Side-chain changes in a nanobody against elongation factor 1-beta

The target was elongation factor 1-beta from Methanococcales, a nucleotide exchange factor used in translation. The nanobody's site lay mostly on beta strands, particularly the one at the target's C-terminus.

Target sequence: MATVIAKIKAMPTSPEINKETLKESLKELVEKFGAKCRGVIDEPLAFGLYSVFIMVEMEEQEGGMDPIEEAMNALDDVESAEVVELSLV

Starting nanobody: EVQLVESGGGVVQPGRSLRLSCAASGFTISDYSMHWVRQAPGKGLEWIGNIWTGGFTYYNPSLKSLVTISRDDSTNTLYLQMNSLRAEDTAIYYCARNTWDRRTGRAILDSWGKGTLVTVSS

Modelled complex:
Amino acid sequence: MATVIAKIKAMPTSPEINKETLKESLKELVEKFGAKCRGVIDEPLAFGLYSVFIMVEMEEQEGGMDPIEEAMNALDDVESAEVVELSLV
Amino acid sequence: EVQLVESGGGVVQPGRSLRLSCAASGFTISDYSMHWVRQAPGKGLEWIGNIWTGGFTYYNPSLKSLVTISRDDSTNTLYLQMNSLRAEDTAIYYCARNTWDRRTGRAILDSWGKGTLVTVSS
Repeated sequence: MATVIAKIKAMPTSPEINKETLKESLKELVEKFGAKCRGVIDEPLAFGLYSVFIMVEMEEQEGGMDPIEEAMNALDDVESAEVVELSLV
Repeated sequence: EVQLVESGGGVVQPGRSLRLSCAASGFTISDYSMHWVRQAPGKGLEWIGNIWTGGFTYYNPSLKSLVTISRDDSTNTLYLQMNSLRAEDTAIYYCARNTWDRRTGRAILDSWGKGTLVTVSS
């Protein structure tokens, strides 16, 4: 059983969604999963749109990242969420 | 062929600083998370830290104040700066490349250098 940090990219459904509110929603969801949020940042894209990157520390488990990705994608304000990088610690 | 070659090790006095290098070939270093790991005599592997593809660094909390990881993309080289060296920092220092599989959600250090020995001794 190894500890990993996942970098998850989340996109809001519209640029009008407050980035700080989205960051808090993602952090709360991560903690509900029993994982640790190691950081959250946003990155501007275009036309006021942004992406959020959240760094999630957790232990490797069966099903990989599917459960947390599914939960994030189910949030009303999230257009998409996916793991873009995974690293051992 | 993927290769990692560490250098810069040697004998240093306690309290001194040392910078280790890791020359990468066969791949572009900025496309991967890169790690430093060390092994003291008779001990297991100890993770030092990593640098993510975007340049953020993460460190073992017990070493955070003593080490800095950086890379130079133009020379495809990873660095480890170590400060205030102590006798317990005597170890073989390895650099390693992280790869991962989206489908399985697993990560592995799939390529390692042969290591460079650092001895901290009066």

All structures and shifts in binding described here came from computation, not experiment. Residues belong to the nanobody unless marked as the target's, and numbering is sequential along each chain.

The first step combined S33→A in CDR1 with W100→R in CDR3. S33 had hydrogen-bonded to target S87, and W100 had lain along target V83 to L86. In the prediction, the variant looked like a worse binder than the start, which remained the working design. No reliable pose emerged, but losing the broad indole surface was a plausible cause.

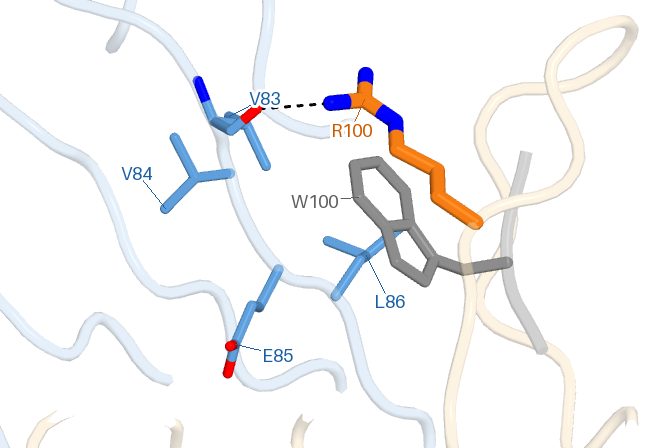
W100→R beside target V83 to L86, with the old side chain gray, the new one orange and the target's residues blue. Dashes in these pictures mark polar contacts in a single prediction; the text follows the consensus of the predictions, so the two can differ.

Next came I108→F and L109→F, at CDR3 positions that only grazed target L88. Versus the working design, this variant was predicted to be the weaker binder and was dropped. Its placement was uncertain, though adjacent rings may have distorted the loop's base.

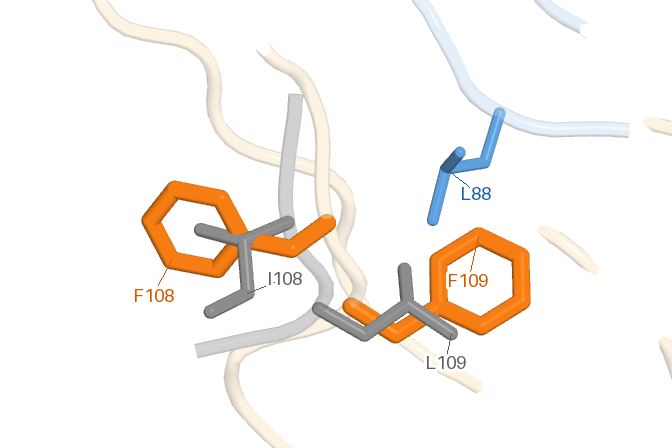
I108→F and L109→F near target L88.

S33→Y replaced the serine bonded to target S87, while G105→L altered a CDR3 glycine that brushed target E60, G64 and L86. The modelled bond with the target was weaker than in the working design, so neither was kept. With no dependable structure, crowding by the tyrosine was only a guess.

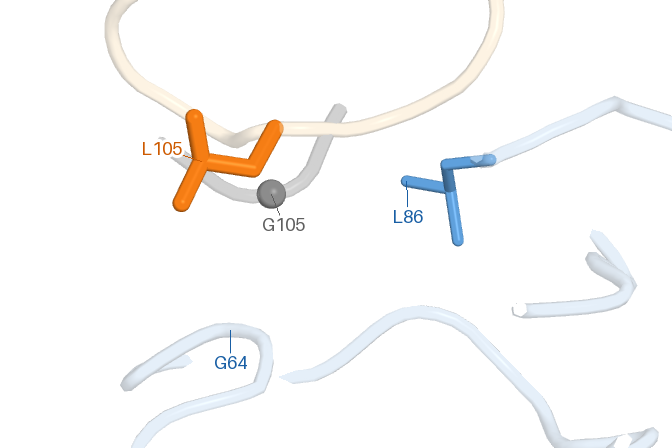
G105→L laid onto the earlier design's pose, near target G64 and L86.

W52→F changed a CDR2 residue resting against target I5, M55, E85 and S87. The computed interaction gained strength over the working design, and F52 was carried forward. It kept those neighbours and added target K7, while new hydrogen bonds joined T53 to target K7 and the S33 backbone to target E85. The smaller ring probably let the loops settle closer.

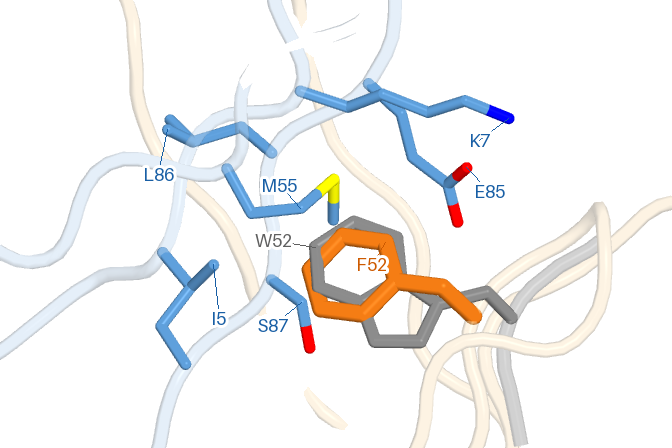
W52→F among target I5, K7, M55, E85 and S87.

Y58→D and W100→L replaced two aromatics, the first in CDR2 against target I5, R38 and M55, the second along target V83 to L86. The variant lost a great deal of predicted affinity and was discarded. It had no convincing pose, perhaps because two separate patches of packing shrank together.

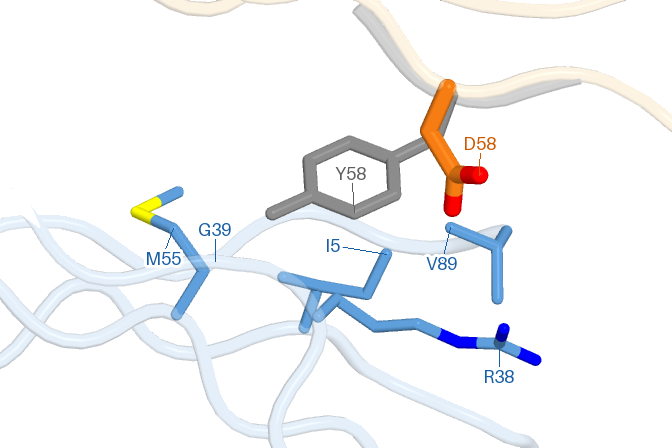
Y58→D laid onto the earlier design's pose, near target I5, R38 and M55.

S33→D came with G105→M. The serine had bonded to target E85 and S87, and the glycine had skimmed target E60 and L86. This looked like a far worse binder in the model, and the working design stood. The geometry was unresolved, but an aspartate beside target E85 could have been repelled.

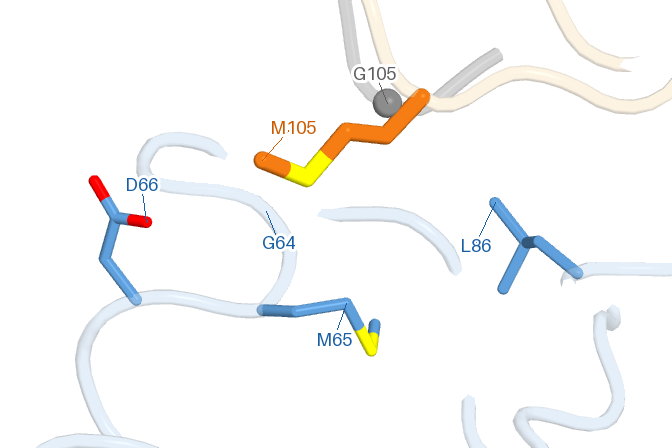
G105→M laid onto the earlier design's pose, near target G64, M65, D66 and L86.

Y58→W enlarged the ring against target I5, R38 and M55, while R106→N replaced a CDR3 arginine salt-bridged to target E60. Versus the working design, the variant was expected to be much the weaker binder and was set aside. No trustworthy pose was found, and added bulk, lost charge or both might have been responsible.

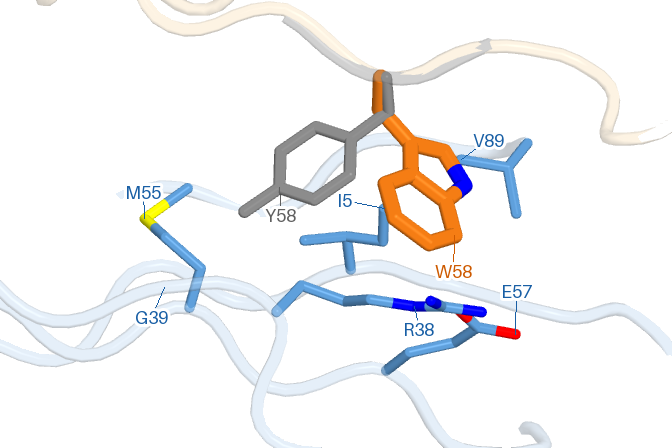
Y58→W laid onto the earlier design's pose, near target I5, R38, M55 and E57.

T53→K altered a CDR2 threonine that hydrogen-bonded to target K7 and E85 through both backbone and side chain. The predicted bond with the target was far weaker, so T53 stayed. The new contacts could not be established, but lysine lacks the short hydroxyl and would presumably have put positive charge beside target K7.

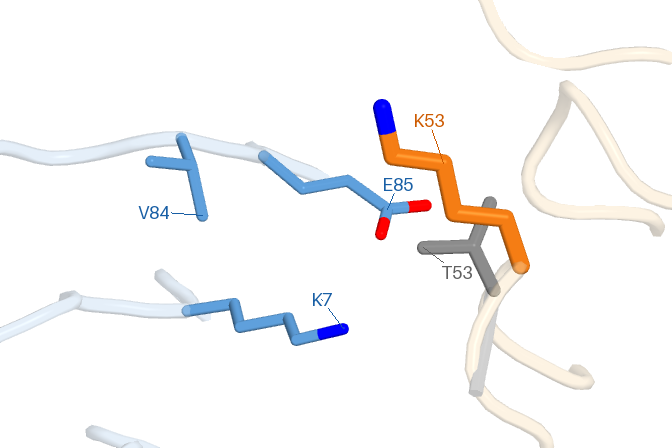
T53→K beside target K7, V84 and E85.

S33→I put a branched hydrocarbon where serine had bonded to target E85 and S87. The modelled interaction roughly kept the strength of the working design, which was left unchanged. I33 lay against the same two residues, while T53 lost a hydrogen bond to target K7 and N98 lost its packing against target S87. Gains and losses apparently cancelled.

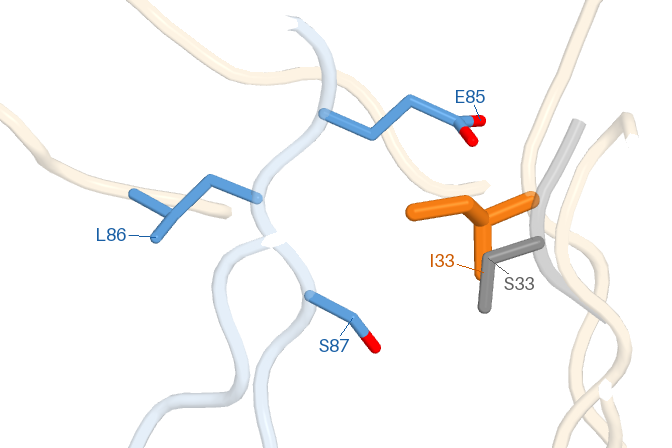
S33→I beside target E85, L86 and S87.

The following step repeated S33→I alongside I29→F, at a CDR1 position with no lasting target contact. The variant gained predicted affinity and became the working design. I33 again met target E85 and S87, and F29 still made no consistent contact. The N98 bond to the backbone of target L88 disappeared, as did the R106 salt bridge, so the contacts did not explain the gain. Since S33→I alone had been neutral, F29 seemed to help in its company, possibly by shaping CDR1.

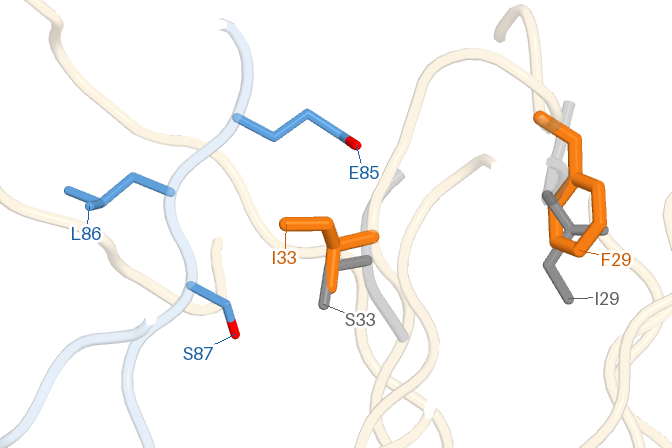
S33→I and I29→F, shown with target E85, L86 and S87.

I33→W then enlarged the side chain lying on target E85 and S87. The variant looked like a far worse binder in the prediction, and I33 was retained. No settled pose was obtained, and the indole was probably too big for the space.

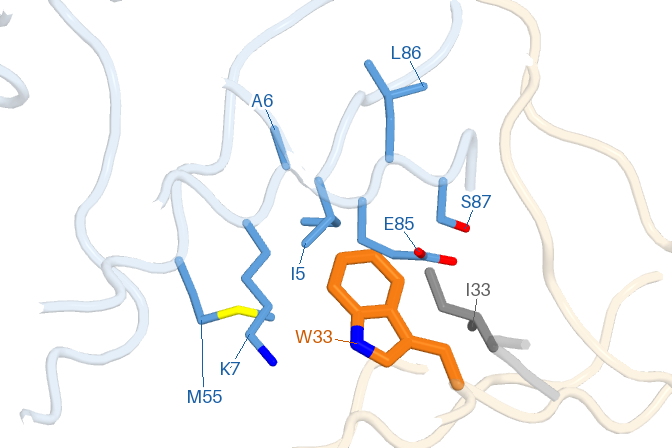
I33→W with target I5, K7, M55, E85 and S87.

W100→F put a smaller aromatic along target V83 to L86. Versus the working design, it was computed to be a far weaker binder and was not kept. F100 touched the same residues, and F56 even picked up target G39, so the list of neighbours gave no explanation. Tryptophan may simply have covered the strand more fully.

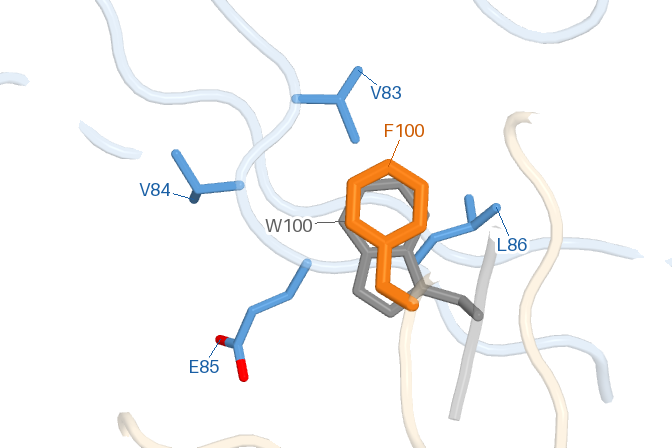
W100→F along target V83 to L86.

N98→G removed a CDR3 side chain that bonded to the backbone of target L86 and leaned on target S87. The modelled bond with the target was much weaker, so N98 remained. Glycine made no stable contact, although F56 again reached target G39. The amide had likely pinned CDR3 to the strand, and glycine may also have loosened the loop.

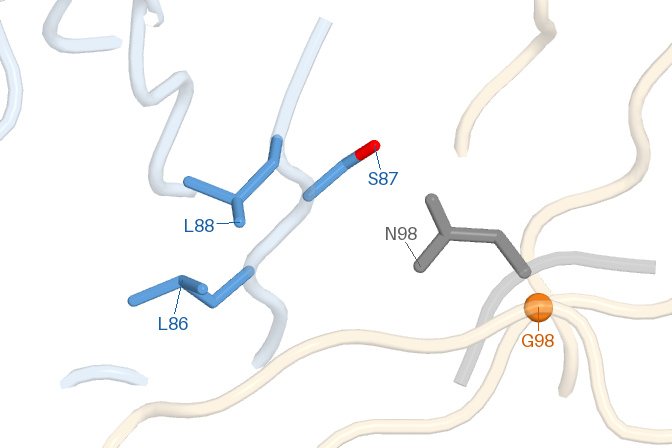
N98→G beside target L86, S87 and L88.

N50→L and F52→M came together in CDR2. N50 had bonded to target S87, and F52 had touched target I5, K7, M55, E85 and S87. The predicted interaction gained strength over the working design, and both changes were adopted. L50 met target I5, while M52 lay across target I5, A6, K7 and E85. Nearby, F56 moved from target I41 to target R38, and Y58 traded target R38 and M55 for packing and a hydrogen bond with target E57. Better hydrophobic cover of target I5 was a plausible reason, though neither change was tested alone.

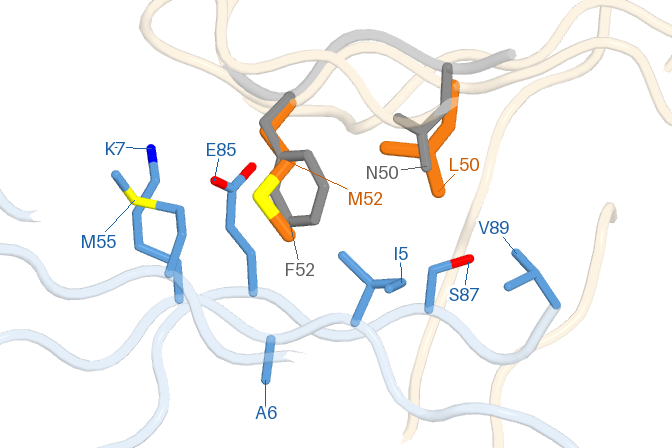
N50→L and F52→M near target I5, A6, K7, E85 and S87.

G54→A, at a CDR2 position without a regular target partner, was paired with N98→S, at the asparagine then bonded to target S87 and the backbone of target L86. The variant lost much of its predicted affinity and was dropped. Its pose was unclear. Serine may have been too short to reach the strand, though alanine could also have strained CDR2.

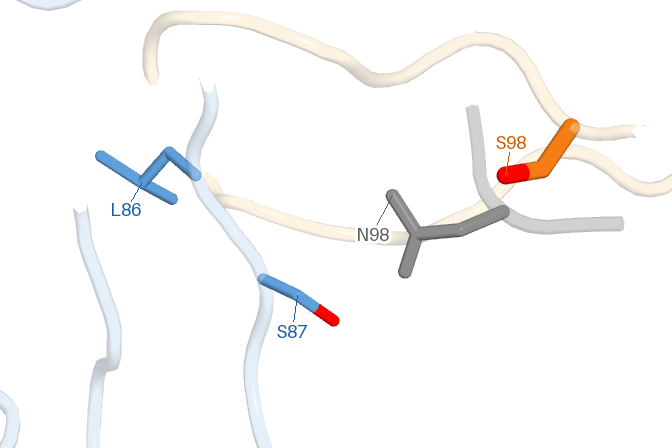
N98→S beside target L86 and S87.

G105→Y placed a ring where glycine had made only glancing contact with target L86 and L88. In the model, this looked like a better binder than the working design, and it was kept. Y105 rested against target G64, M65, D66 and L86 and hydrogen-bonded to both the backbone and side chain of target D66, apparently extending the interface onto the helix. Leucine and methionine here could not have made those bonds, but both had come with changes at position 33, so their own effects remained unknown.

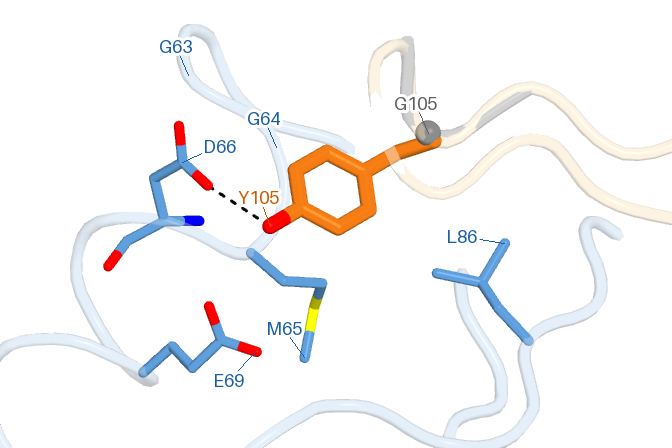
G105→Y near target G64, M65, D66 and L86.

The best design overall carried I29→F, S33→I, N50→L, W52→M (by way of F52) and G105→Y, and was predicted to bind far better than the start.

Final nanobody: EVQLVESGGGVVQPGRSLRLSCAASGFTFSDYIMHWVRQAPGKGLEWIGLIMTGGFTYYNPSLKSLVTISRDDSTNTLYLQMNSLRAEDTAIYYCARNTWDRRTYRAILDSWGKGTLVTVSS

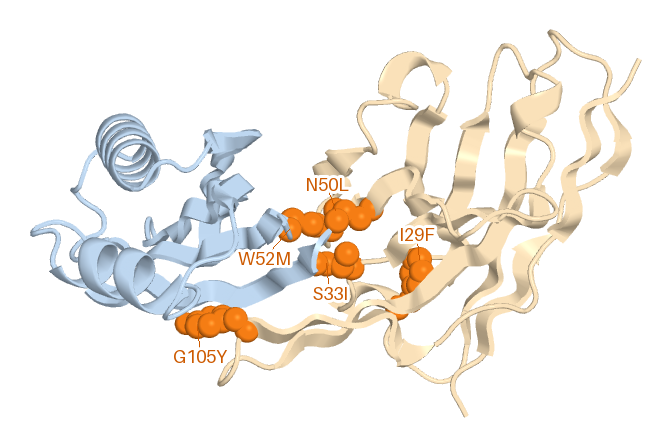
The whole final complex, with the target pale blue, the nanobody pale orange and the side chains that differ from the start as orange spheres.

Taken together, the predictions favored a binder that followed the target's C-terminal strand with a full tryptophan at 100 and short polar side chains at 53 and 98, threonine for target K7 and E85 and asparagine for target L86 and S87. H35, W47, R102 and A107 also lined that strand but were never varied. Around this core, the preferred combination was leucine and methionine at 50 and 52 over target I5, with F56 and Y58 alongside, isoleucine at 33 together with phenylalanine at 29, and tyrosine at 105 reaching target D66. The clearest things to avoid in the models were tryptophan at 33, lysine at 53, removal of the amide at 98 and a smaller ring at 100. Paired changes also argued, less directly, against an acid at 33, replacing Y58 or R106, and rings at 108 and 109.